# Nanobody mutations at the surface of a TACK group glutaredoxin

The nanobody covers a surface of a TACK group glutaredoxin where an exposed β-strand edge lies beside a hydrophobic patch, bordered by a glutamate-rich helix and the charged N-terminal segment. All structures and outcomes here come from computational prediction, and none has been measured.

Target sequence: MTEEEEKPEKFILFTTPGCPHCATMKEIFKEEIEQGIIEVVDASEGKGAELADKLGIKAVPELFAVIKGELRKCEVKQEGDNIAVYCDLKKDRKEG

Starting nanobody: EVQLVESGGGLVQAGGSLRLSCVASGITIENTPLAWYRQPPGNERDWVATIAGKMIYYADSVKGRFTVSRDNAKNTLYLQMNSLEPEDTATYYCWDDNNKIWGQGTLVTVSS

Numbering runs sequentially along each chain, without an antibody numbering scheme. At the start, the binder's CDR2 pairs with the target strand through backbone hydrogen bonds, K54 to target I83 and I56 to target I83 and V85. Binder M55 sits among target F11, F29, E32, I38 and V85, and binder Y57 rests against target P8 and F11. Binder framework residues, including W47 and D60, reach the N-terminal segment and target L89.

Each trial mutates the baseline, the best design so far, which is replaced only when a trial improves on it.

## K54→S + I56→L

With K54→S + I56→L, computed binding goes down sharply. Strand pairing survives, S54 adds a hydrogen bond to the backbone of target I28, and L56 reaches target A84. However, binder Y58 and T67 both lose target E79. That loss or the missing positive charge near the acidic helix may contribute, but the mutations cannot be separated.

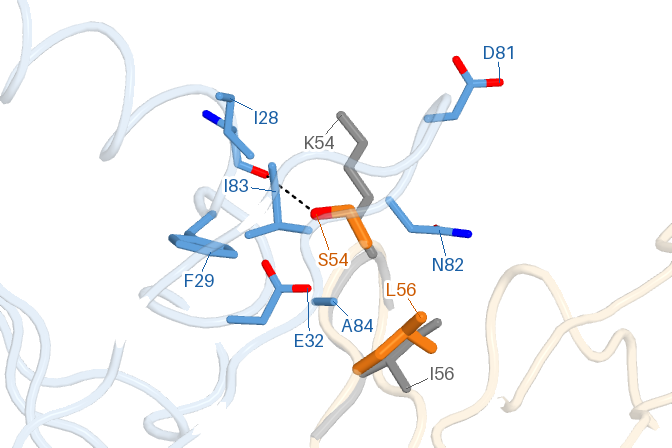
K54→S + I56→L near target I28, E32, N82 and I83, with old side chains in gray, new ones in orange and target residues in blue. Each close-up shows one of several predicted models, with close polar atoms joined by dashes; the text counts only contacts that most of the models share.

## T50→L

T50→L sends computed binding far down. The threonine only grazes target K7, and with leucine the complex has no reliably predicted arrangement. The larger side chain may not fit, though there are no dependable contacts to show it.

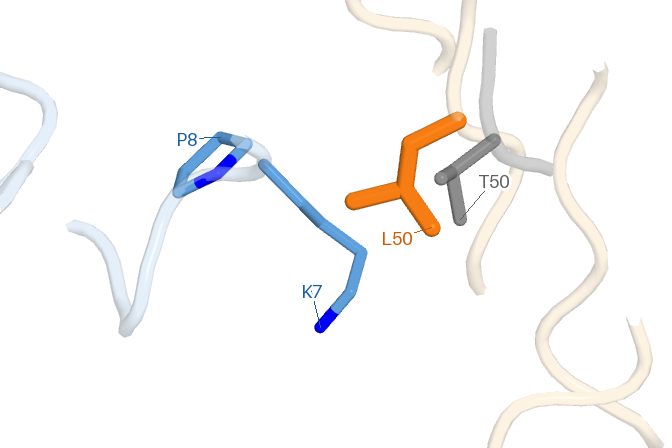
T50→L beside target K7 and P8.

## Y57→M + Y58→Q

Computed binding goes down with Y57→M + Y58→Q. M57 retains target P8 and F11 and adds V85, while Q58 gives up the tyrosine's hydrogen bond to target E79 and its contact with Y86. Binder K54 gains a salt bridge to target E32, but binder D60 loses its hydrogen bond to the target L89 backbone. Either mutation could be responsible.

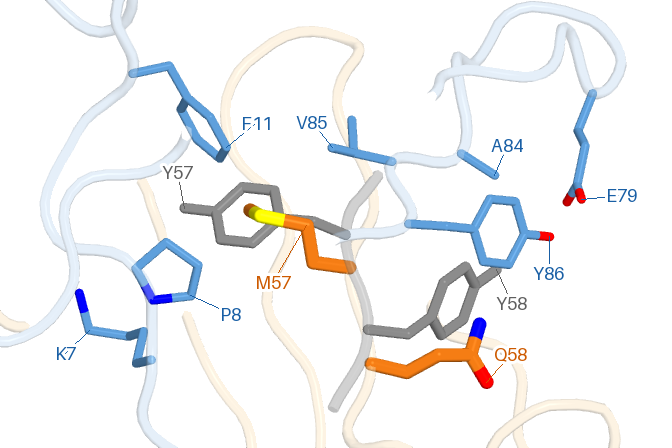
Y57→M + Y58→Q with target P8, F11, E79, V85 and Y86.

## I51→T + A59→S

I51→T + A59→S brings a steep fall in computed binding. I51 brushes target N82 and A59 lies against target E5, whereas neither polar replacement holds a lasting contact. Binder W47 and D60 also lose interactions with target L89, and binder Y58 its bond to target E79, suggesting a shift in how the nanobody sits.

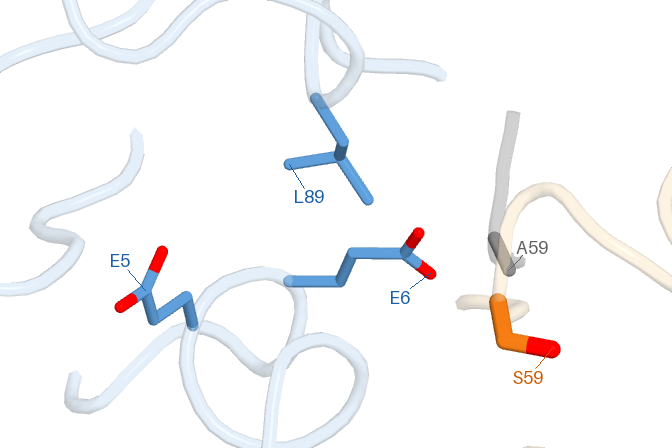
A59→S near target E5, E6 and L89.

## T50→S + Y57→L

For T50→S + Y57→L, computed binding goes down a long way. S50 still skims target K7, and L57 still meets target P8 and F11, though leucine may cover them less well than a flat ring. Binder K54 loses its backbone bond to target E32, binder M55 loses target I38, and binder D60 approaches the similarly charged target E5.

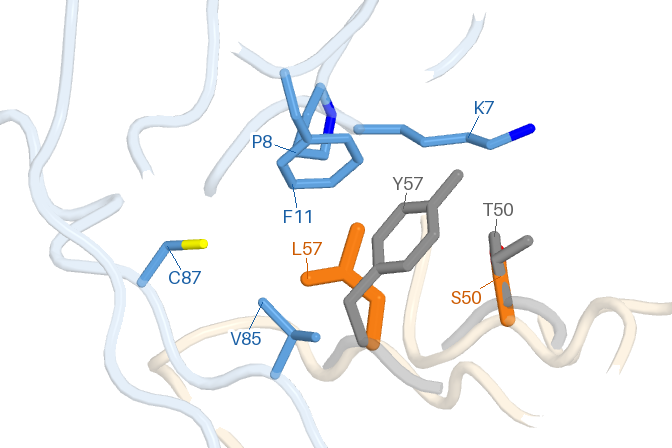
T50→S + Y57→L with target K7, P8 and F11.

## I56→T + Y58→S

With I56→T + Y58→S, computed binding goes up, and this design becomes the baseline. T56, β-branched like isoleucine, preserves strand pairing and contact with target N82. S58 gives up target E79 and Y86. Binder K54 now forms a salt bridge with target E32, lies against target I28 and hydrogen-bonds to its backbone. Binder D60 moves away from the like charge of target D88, though it also loses its bond to target L89. The benefit may come from this resettling.

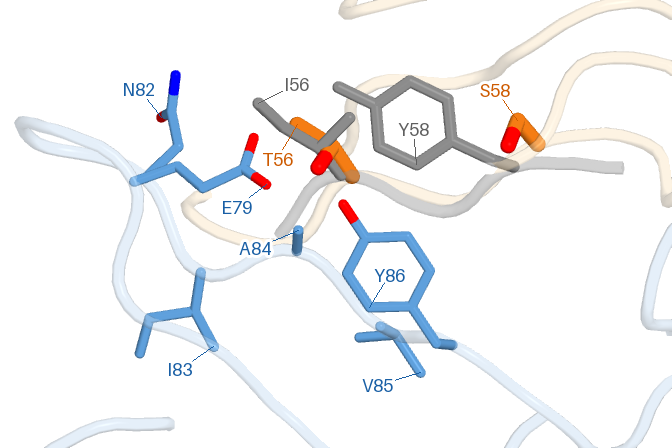
I56→T + Y58→S along target E79 and N82 to Y86.

## I51→M + A52→R

I51→M + A52→R takes computed binding down. M51 touches target N82 as lightly as isoleucine does. R52 presses against target I37, which alanine only brushes, but finds no salt bridge. Binder K54 loses target I28 and its backbone bond to target E32, so the arginine may be unsettling the loop.

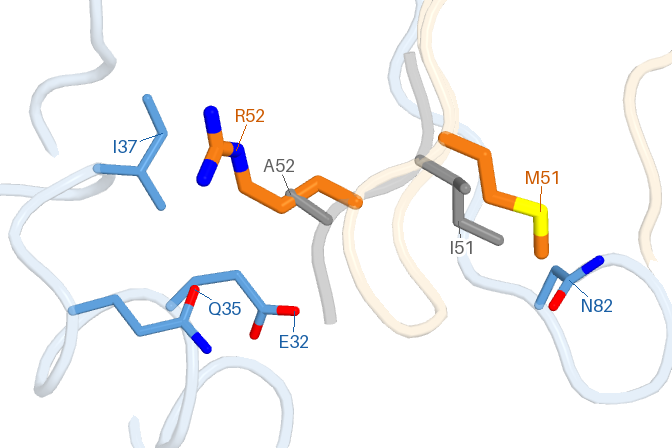
A52→R + I51→M near target E32, Q35, I37 and N82.

## I51→L

I51→L leaves computed binding about level, and the baseline keeps isoleucine. Both side chains make only glancing contact with target N82, consistent with a peripheral position that accepts a similar hydrophobic residue.

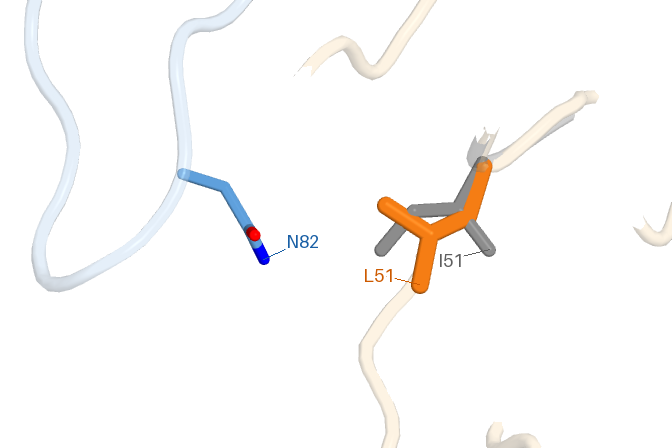
I51→L beside target N82.

## T56→M + Y57→W

Under T56→M + Y57→W, computed binding goes down. M56 keeps the strand pairing and extends to target E79 and A84, while W57 contacts target P8 and F11 as tyrosine does. The contacts do not explain the decline.

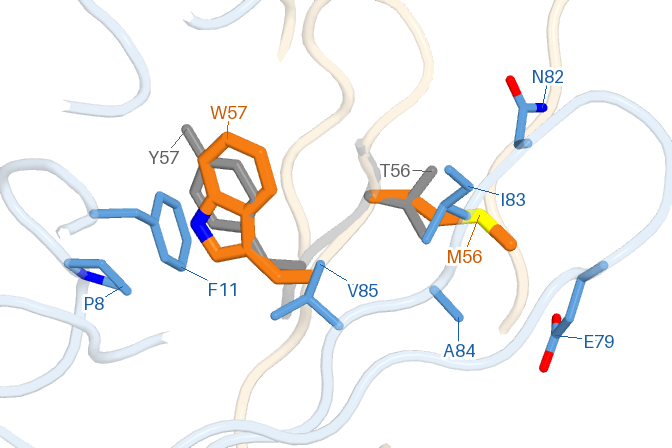
T56→M + Y57→W with target P8, F11, E79, N82 and A84.

## G53→L + T56→S

Computed binding holds roughly steady with G53→L + T56→S, so neither mutation is kept. Where glycine offers almost no surface, L53 lies across target E31, E32, Q35 and I37, and binder K54 gains a salt bridge to target E31. S56 keeps the backbone bonds but loses target N82. A gain and a loss may be cancelling.

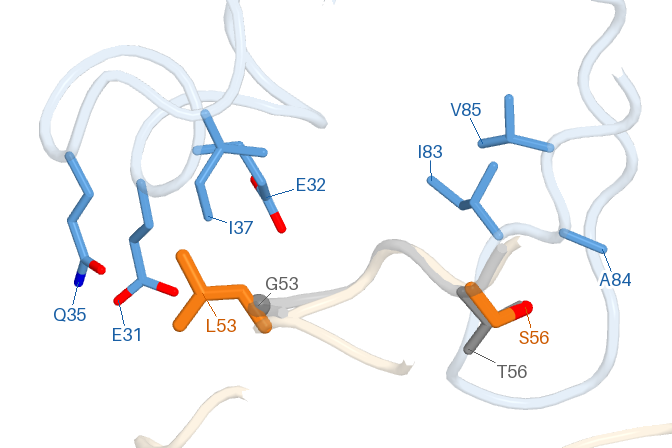
G53→L + T56→S with target E31, E32, Q35, I37, I83 and V85.

## Y57→D

Y57→D drives computed binding steeply down. Aspartate hardly reaches target P8 and F11, and binder K54 loses its salt bridge to target E32. This single mutation suggests that a short, charged side chain is a poor substitute for a ring on this nonpolar patch.

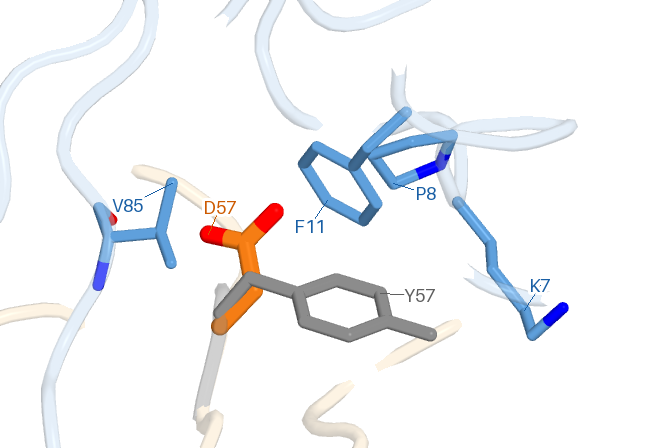
Y57→D facing target P8, F11 and V85.

## N31→R + Y57→F

After N31→R + Y57→F, computed binding is essentially unchanged, and the baseline stands. F57 preserves contact with target P8 and F11, suggesting that the tyrosine hydroxyl is dispensable. In CDR1, where asparagine makes no consistent contact, R31 adds a salt bridge to target E31 and a backbone hydrogen bond to target Q35. Such exposed polar contacts may gain little over interactions with water.

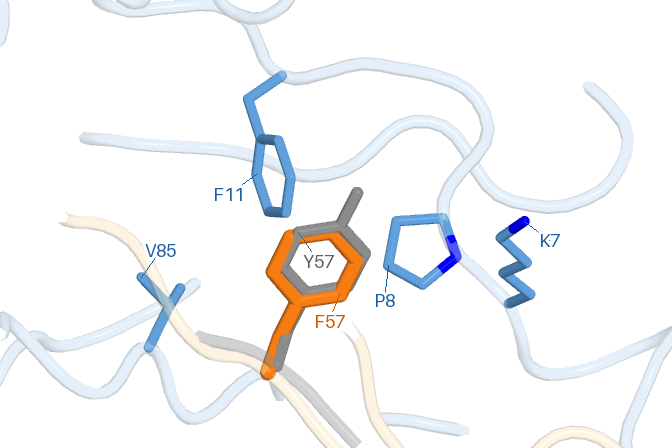
Y57→F beside target P8 and F11.

## K54→R + T56→A

K54→R + T56→A moves computed binding down. R54 retains the backbone bonds to target E32 and I83 but lacks the lysine's salt bridge and its contacts with target I28. A56 still pairs with the strand but loses target N82. Binder E44 and D46 also come near target E4, a possible source of repulsion.

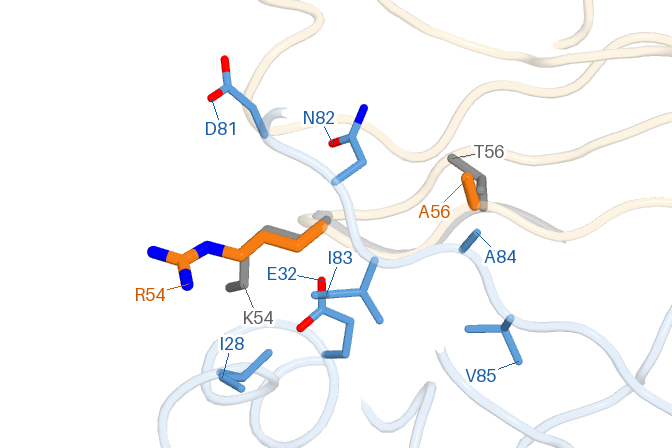
K54→R + T56→A with target I28, E32, N82, I83 and V85.

## I51→V + K54→Q

With I51→V + K54→Q, computed binding goes down heavily. V51 loses the faint contact with target N82. Q54 keeps its backbone bonds but loses target I28 and the salt bridge to target E32. As with serine earlier, a neutral residue at binder position 54 accompanies a large drop, although both come with a second mutation.

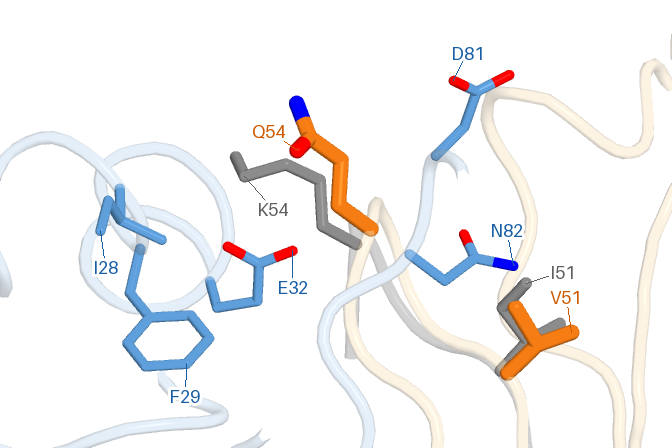
I51→V + K54→Q near target I28, E32 and N82.

## G53→F + K54→R

Computed binding goes up with G53→F + K54→R, making this the new baseline. F53 spreads over target E31, E32, Q35 and I37, and binder M55 gains a backbone hydrogen bond to target E32. R54 again lacks the lysine's salt bridge and I28 contacts. The ring plausibly helps by covering target I37 and the nonpolar stems of its neighbors, but neither mutation is tried alone.

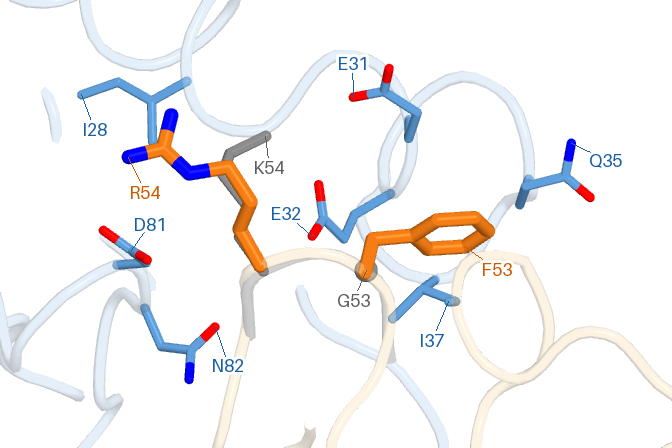
G53→F + K54→R with target I28, E31, E32, Q35 and I37.

## S58→R

S58→R pushes computed binding up and is carried forward. Serine scarcely meets target V85, whereas arginine hydrogen-bonds to its backbone and lies along target Y86. Binder W47 also regains target L89. Arginine's reach and its hydrogen-bond donors probably suit this exposed strand edge.

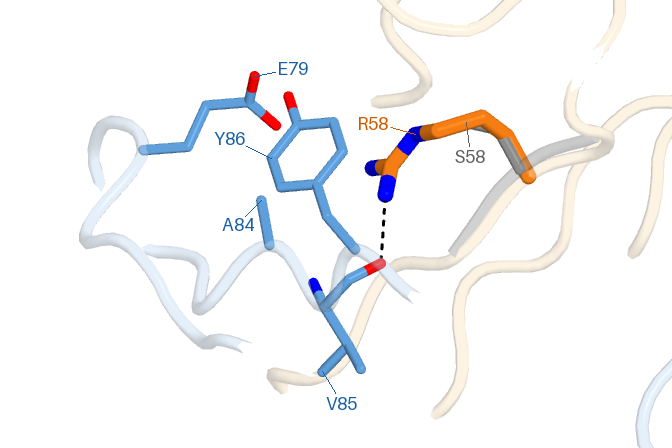
S58→R beside target V85 and Y86.

## The resulting design

The best design carries G53→F + K54→R + I56→T + Y58→R relative to the start. Its computed binding is far higher, and its interface is confidently predicted. In this complex, binder R54 does rest against target I28.

Final nanobody: EVQLVESGGGLVQAGGSLRLSCVASGITIENTPLAWYRQPPGNERDWVATIAFRMTYRADSVKGRFTVSRDNAKNTLYLQMNSLEPEDTATYYCWDDNNKIWGQGTLVTVSS

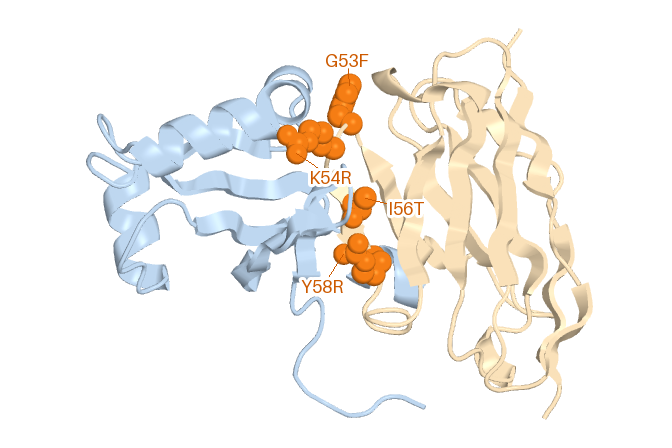
The final complex, with the target in pale blue, the binder in pale orange and side chains that differ from the start as orange spheres.

## What the target favors in a binder

The predictions favor a CDR2 whose backbone pairs with target I83 and V85 through binder positions 54 and 56. Threonine serves at 56, where it also contacts target N82. Binder M55, never varied here, fills the hydrophobic patch, and position 57 does best with tyrosine or phenylalanine over target P8 and F11.

Along the acidic helix, the favored combination is phenylalanine at binder position 53 and a positive residue at 54, though the evidence comes from paired mutations. Support for arginine at binder position 58, reaching target V85 and Y86, is more direct.

The predictions argue most clearly against aspartate at binder position 57 and leucine at 50. Less certainly, they disfavor a neutral residue at 54 and a smaller one at 51. Added contacts alone do not ensure higher computed binding.